# Side-chain swaps in a minibinder against HPr

The target is the phosphocarrier protein HPr from Planctomycetota.

Target sequence: MAIEREIVVKNREGLHFRPIMQFVDTASRFTSRVAVRCNDREADGRSPMELLMLVATQATRVVILTDGPDEAAAAEALAKLFETGFGEA

Starting binder sequence: GKSLEELMEDLVKAPSPAEANERLAKVVRRILESRSKKDVVAQIFFAKNRVDEIPLSDDDKKELKRIMKVIAIEMIAKVAKEDPSALELLPLLQ

The predicted pose of the binder on its target:
Amino acid sequence: MAIEREIVVKNREGLHFRPIMQFVDTASRFTSRVAVRCNDREADGRSPMELLMLVATQATRVVILTDGPDEAAAAEALAKLFETGFGEA
Amino acid sequence: GKSLEELMEDLVKAPSPAEANERLAKVVRRILESRSKKDVVAQIFFAKNRVDEIPLSDDDKKELKRIMKVIAIEMIAKVAKEDPSALELLPLLQ
Repeated sequence: MAIEREIVVKNREGLHFRPIMQFVDTASRFTSRVAVRCNDREADGRSPMELLMLVATQATRVVILTDGPDEAAAAEALAKLFETGFGEA
Repeated sequence: GKSLEELMEDLVKAPSPAEANERLAKVVRRILESRSKKDVVAQIFFAKNRVDEIPLSDDDKKELKRIMKVIAIEMIAKVAKEDPSALELLPLLQ
């Protein structure tokens, strides 16, 4: 059963190239399908181009979707990136 | 508006990393909003070749080169579905 996790973008610059690469690198550690839904769009969580096109700015709500054998661990790890603001001040 | 070349000149002349990040977002959006997939590929190569001129940390430059390579590979694959000769661009992504 797939997991959907709703999260708010905290970091000031939003989902720009540095957070996106952190997200993609983290997603690569898991086997589950990873997707991000935002602004009536859905991006493959392993595609930096699709993630950039979401235009997920600060305070935007996103939904992380994970589906597969390690979906719970993937959702937790990916949600933690958003919760820490991708380590950005 | 400004051409990609003009936006890139503004970017390399940014006075600080914070300003560089802001101007970089404009360059990336301009590239990804192109309606032609072949144009996106060409523009990624143009911008990638100038990353070392951008006033960012060495670590940020490395990450920027990596993301641009991944995006270029994705777009080349999409172009190759209609024009297989696009696969000849893959070796140029050193």

All structures and shifts in binding described here come from computation, with none measured in the lab.

1. The starting design is the baseline, and the first mutant makes three swaps in its helix 4: D60→N, R66→Y and E74→Y. D60 forms a salt bridge with target R18, R66 pairs with target D25 and leans on M21, and E74 hydrogen-bonds to target S47. The mutant is inferior by the score. It has no reliable bound structure, so the reason is an inference: losing these charged groups may cost useful polar contacts.

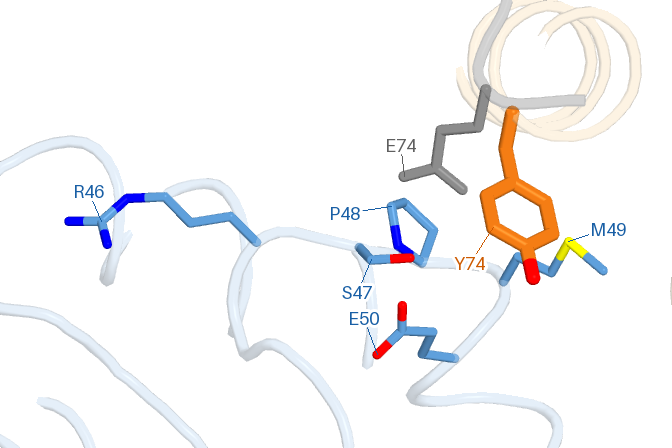
E74→Y overlaid on the baseline pose, with the old side chain in gray, the new one in orange and target residues R46 to E50 in blue. Here and below, any dashes link polar atoms that lie close in one sampled model; the text counts only contacts that most of the models share.

2. I67→K changes a helix 4 isoleucine that nestles against the target's F17, M21 and P48. The modelled interface deteriorates sharply, and the binder can no longer be placed with confidence. Those target side chains are all nonpolar, so a lysine among them would probably give up water without finding a partner for its charge.

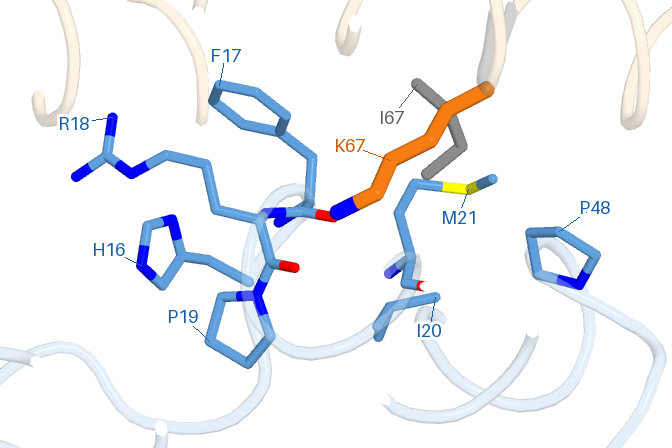
I67→K overlaid on the baseline pose, near target F17, I20, M21 and P48.

3. L64→R and E74→F alter the leucine resting on target F17 and the glutamate bonded to target S47. Together they are predicted to diminish binding. No clear docking emerges, and either swap could be responsible: arginine brings charge to a greasy contact, while phenylalanine cannot replace glutamate's hydrogen bond.

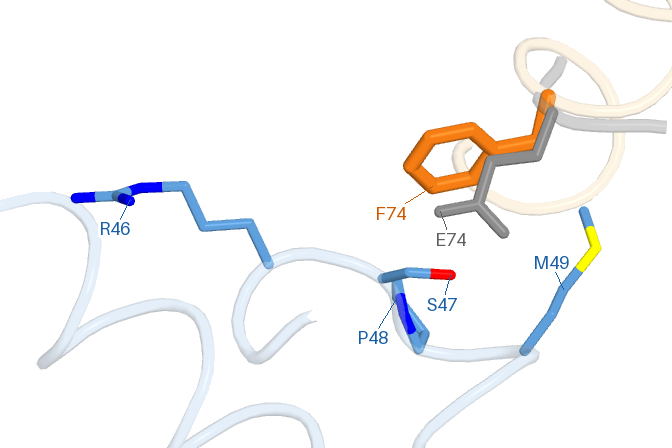
E74→F beside target R46, S47, P48 and M49.

4. F45→D replaces a helix 3 residue with no lasting target contact, and E63→R reverses a helix 4 charge that lies near the target's similarly negative D25. By the score, this mutant is inferior. Relieving the repulsion looks attractive on paper, but the binder's position is too uncertain to show a new salt bridge, and the contacts do not explain the result.

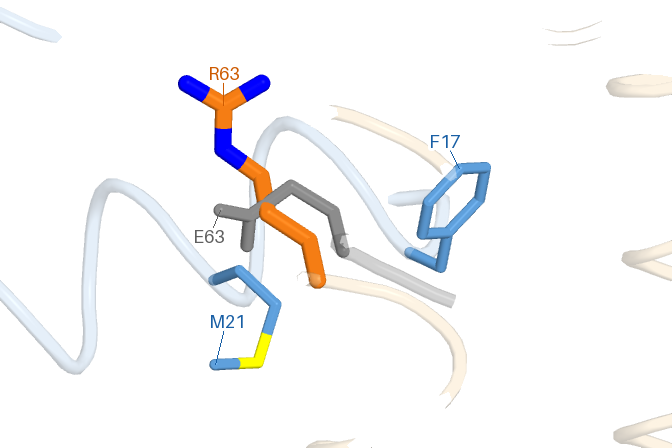
E63→R with target F17 and M21.

5. L24→V shortens a helix 2 side chain that touches target F17, while E74→K puts a positive charge on the partner of target S47. Predicted binding diminishes, with no dependable arrangement of the two proteins. Valine has less reach than leucine and is less comfortable in a helix, and lysine cannot accept a hydrogen bond from serine, so both may contribute.

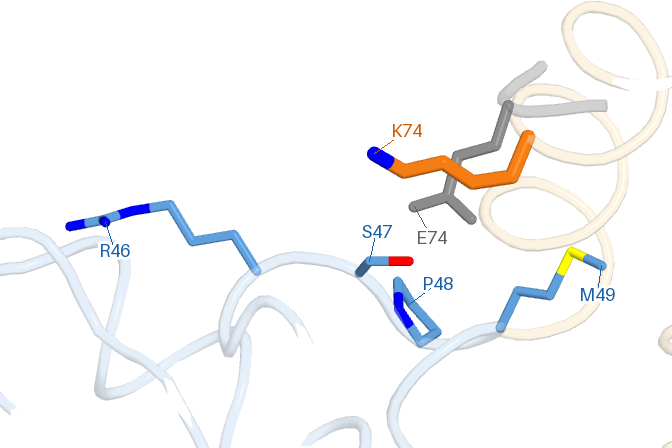
E74→K superimposed on the baseline pose, alongside target R46 to M49.

6. N21→W and E74→V each exchange a polar side chain for a hydrophobic one. In the baseline, N21 of helix 2 hydrogen-bonds to target R18, as E74 does to target S47. The modelled interface deteriorates and its geometry is left unresolved. Tryptophan may be too bulky for this spot, and valine offers the serine no polar partner.

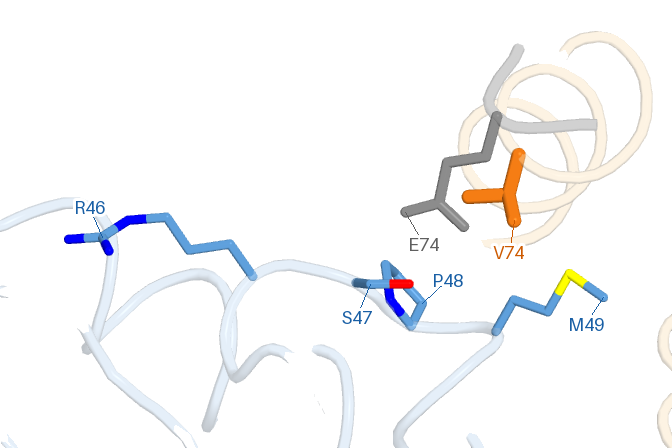
E74→V laid onto the baseline pose, with target S47, P48 and M49.

7. R66→N comes with E74→L, altering the arginine that meets target M21 and D25 and the glutamate at target S47. This mutant is far inferior by the score. Without a trustworthy complex to inspect, the size of the drop is hard to explain, though lost polar contacts and asparagine's weak preference for helices are plausible factors.

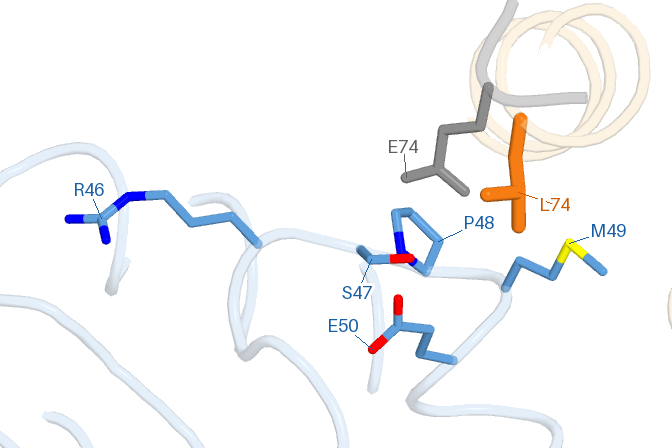
E74→L overlaid on the baseline pose, next to target R46 to E50.

8. D60→M, R66→I and E74→Y place largely hydrophobic side chains where the binder meets target R18, D25 and S47, respectively. The combination is expected to diminish binding, and it yields no convincing placement. As in mutant 1, uncharged replacements seem a poor match for this set of polar partners, although the three positions need not matter equally.

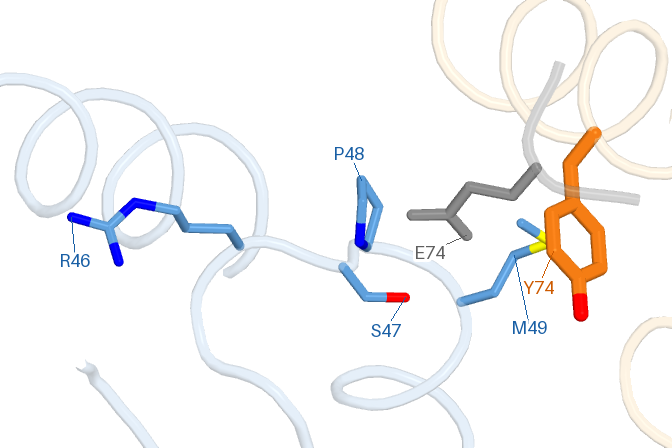
E74→Y with target R46, S47, P48 and M49.

9. N21→H, L64→V and I71→L are more conservative swaps. N21 bonds to target R18, L64 touches target F17, and I71 lies against target P48 and M49. The modelled interface deteriorates, leaving the binding mode in doubt. Since both hydrophobic positions stay hydrophobic, side-chain shape may matter, but the histidine could equally be the cause.

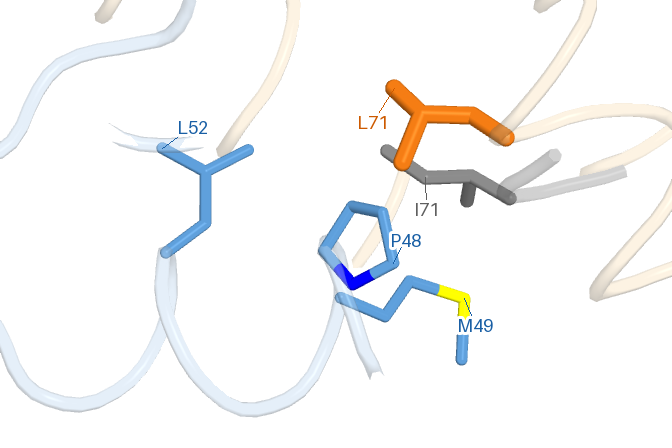
I71→L near target P48, M49 and L52.

10. S36→A and I54→S change loop residues that make no consistent target contact, and M75→L changes a helix 4 residue lying against target M49. The modelled interface improves greatly, and this mutant replaces the starting design as the baseline. L75 still meets target M49, but the binder shifts. Its P17 now rests on target H16 and F17, and its A18 backbone hydrogen-bonds to target E13. In exchange, binder L24, L32 and I71 let go of target F17, M49 and P48, respectively. The gain may come from engaging the start of helix 2, though no single swap can be credited with the shift.

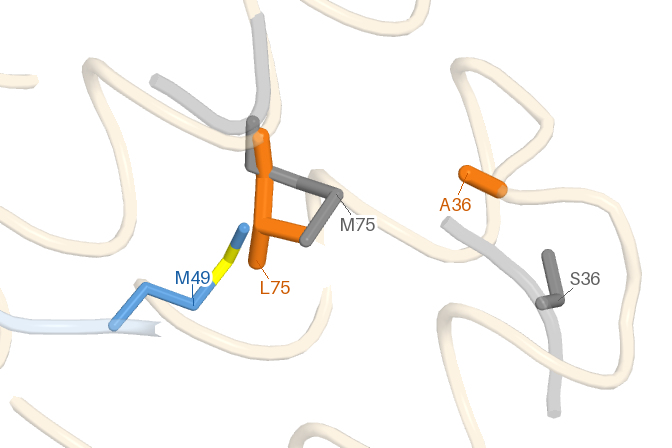
M75→L and S36→A, shown with target M49.

11. F45→E acts alone on the helix 3 phenylalanine, which has no stable contact with the target. The swap is predicted to boost binding and joins the baseline. E45 makes no steady contact either, but binder P17 now also reaches target E13. The effect is presumably indirect, perhaps through the binder's surface charge or helix packing. That an acid is welcome here also casts some suspicion on E63→R in mutant 4.

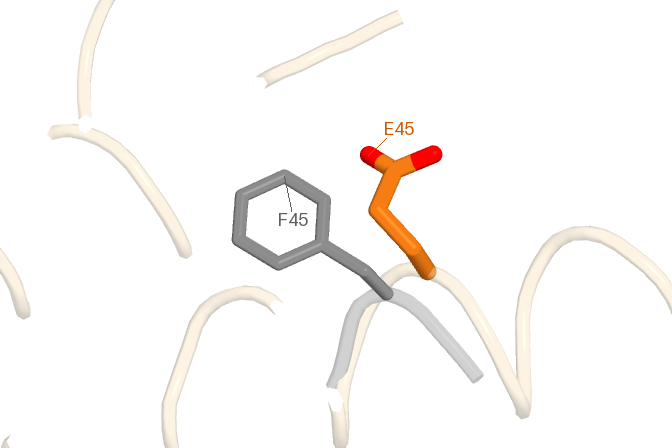
F45→E, with no target residue close enough to draw.

12. E22→K, E45→D and R66→Y arrive together. E22 touches target V55, E45 has no regular partner on the target, and R66 contacts target M21 and D25. The score is essentially unchanged, so the baseline stays. K22 still touches target V55, and Y66 keeps the M21 contact while giving up the salt bridge. Unless the swaps offset one another, that bridge appears dispensable in this pose.

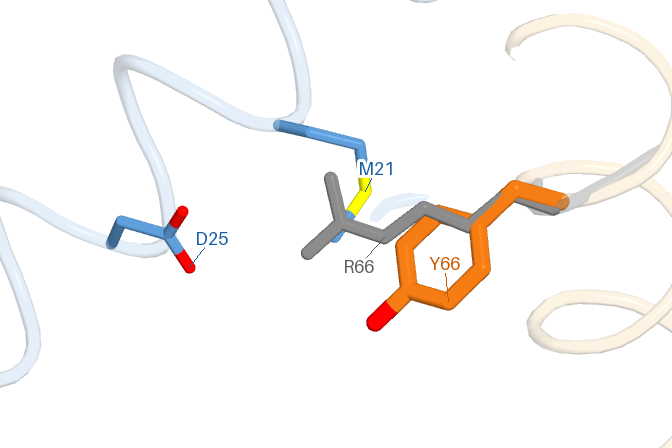
R66→Y beside target M21 and D25.

13. P17→L, A18→R and E22→L all fall early in helix 2. P17 sits against target E13, H16 and F17, A18 bonds through its backbone to target E13, and E22 touches target V55. Predicted binding diminishes steeply. Binder L17 loses target E13, the new arginine only grazes target R12 and E13 with no backbone bond, and binder L22 drifts off the target. Binder N21 and D60 also stop pressing on target L52 and F17, respectively. This end of the helix probably needs compact residues to seat closely.

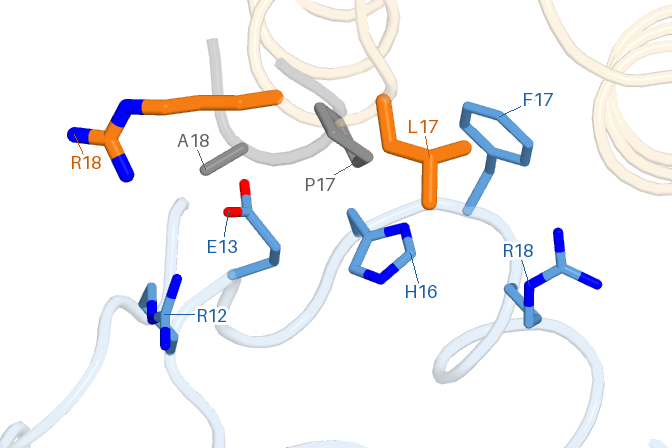
P17→L and A18→R among target R12, E13, H16, F17 and R18.

14. A18→S adds a hydroxyl to the alanine that touches target E13 and bonds to it through the backbone. Predicted binding holds about level, and the baseline keeps alanine. Serine preserves those contacts and adds a hydrogen bond to the backbone of target E13. The new bond may only repay the cost of taking the hydroxyl out of water.

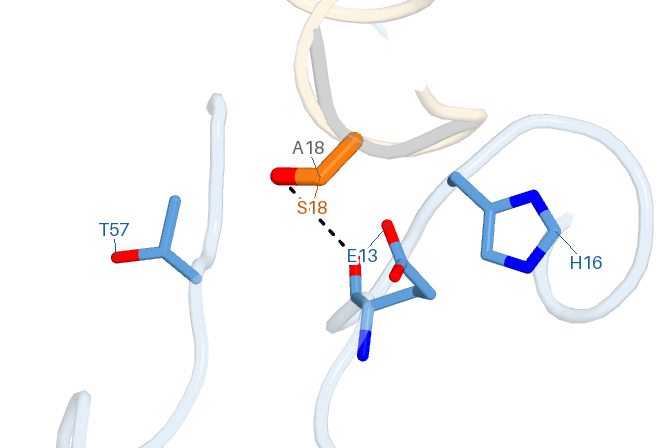
A18→S with target E13, H16 and T57.

15. A18→V, L24→V and L64→F resize side chains that lie against target E13, L52 and F17, respectively. The result is far inferior by the score. Each new residue keeps its partner, and V24 even adds target F17. Elsewhere, however, binder P17 loses target E13 and F17, and binder A25 loses target L52. The altered shapes seem to nudge helix 2 out of its close fit, so the cost shows up at neighboring positions.

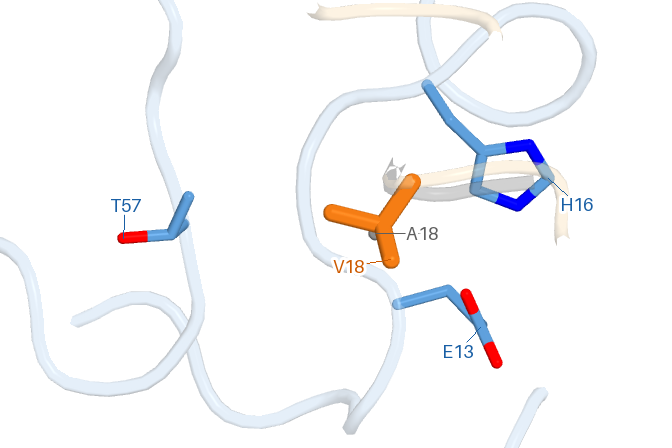
A18→V near target E13, H16 and T57.

16. V12→S changes a helix 1 residue with no persistent target contact, and L75→I moves the branch point of the side chain on target M49. This mutant is superior by the score and becomes the baseline. I75 stays on target M49, binder L32 returns to it, and binder D59 gains a backbone hydrogen bond to target R18. Meanwhile, binder R66 leaves target M21 and D25, and binder K78 leaves M49. A better fit around that methionine is a plausible reason, but the serine may contribute indirectly.

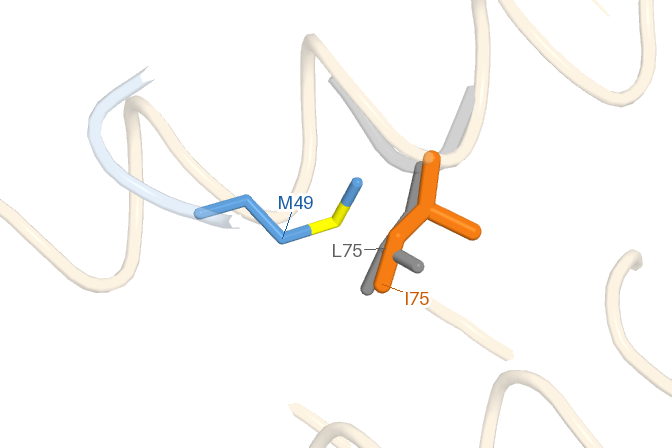
L75→I beside target M49.

17. L24→E puts a charge in place of the leucine on target L52, and I71→V trims the isoleucine touching target M49 and L52. The modelled interface deteriorates severely, and no well-defined complex remains. Burying a carboxylate against leucine is likely to be costly, and the shorter valine may leave a gap in the same hydrophobic patch.

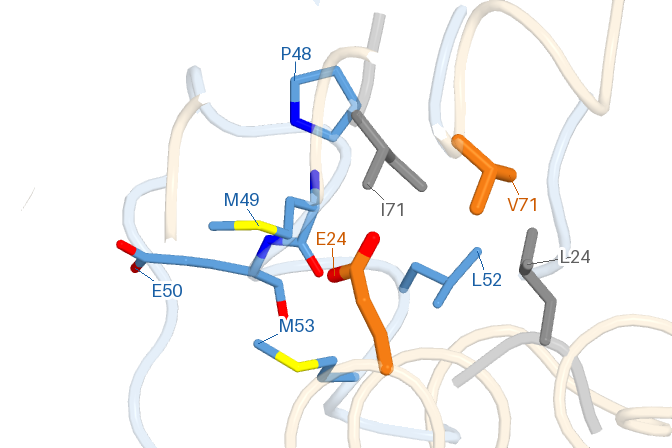
I71→V and L24→E overlaid on the baseline pose, with target P48, M49, L52 and M53.

The best design overall is mutant 16, which differs from the start by V12→S, S36→A, F45→E, I54→S and M75→I. It is far superior to the start by the score, and its interface is predicted with confidence.

Final binder sequence: GKSLEELMEDLSKAPSPAEANERLAKVVRRILESRAKKDVVAQIEFAKNRVDESPLSDDDKKELKRIMKVIAIEIIAKVAKEDPSALELLPLLQ

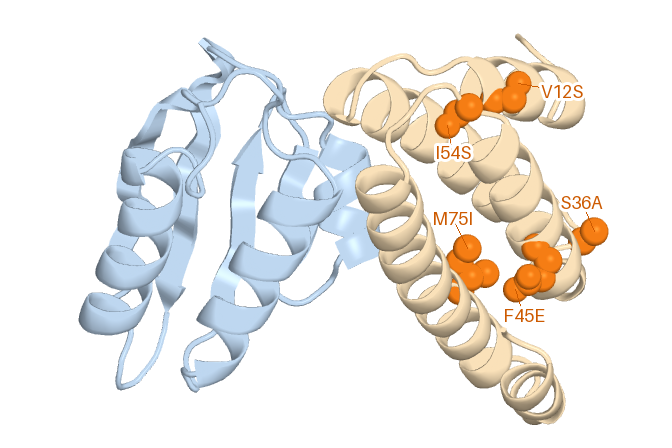
The whole final complex, with the target in pale blue, the binder in pale orange and the side chains that differ from the start as orange spheres.

Against this HPr, the predictions favor a hydrophobic face built from binder helices 2 and 4. On helix 4, L64, I67 and V70 cover the patch formed by target F17, I20, M21 and P48. Binder L24, A25, V28, L32, I71 and I75 cover target M49, L52 and M53. A branched aliphatic residue at binder position 75 features in the best designs, though it is never tested alone. At the start of helix 2, the predictions favor keeping proline at 17 and a small residue, alanine or serine, at 18, close to target E13 and H16.

Around that core, the favored design keeps polar partners: binder E74 for target S47 and the M49 backbone, binder D59 and D60 for target R18, and binder N21 for the backbone of target F17. Every mutant that replaces E74 fares worse, although each also carries other swaps. Binder positions 22 and 66 look more tolerant, and away from the interface, glutamate is preferred to phenylalanine at 45.

The clearest thing to avoid is lysine at binder position 67. The combined swaps also argue against charging or resizing L24 and L64, reshaping I71 and crowding the start of helix 2. An extra hydrogen bond or a nearby opposite charge is no guarantee of better predicted binding, which seems to depend more on how closely the two helices settle onto the target.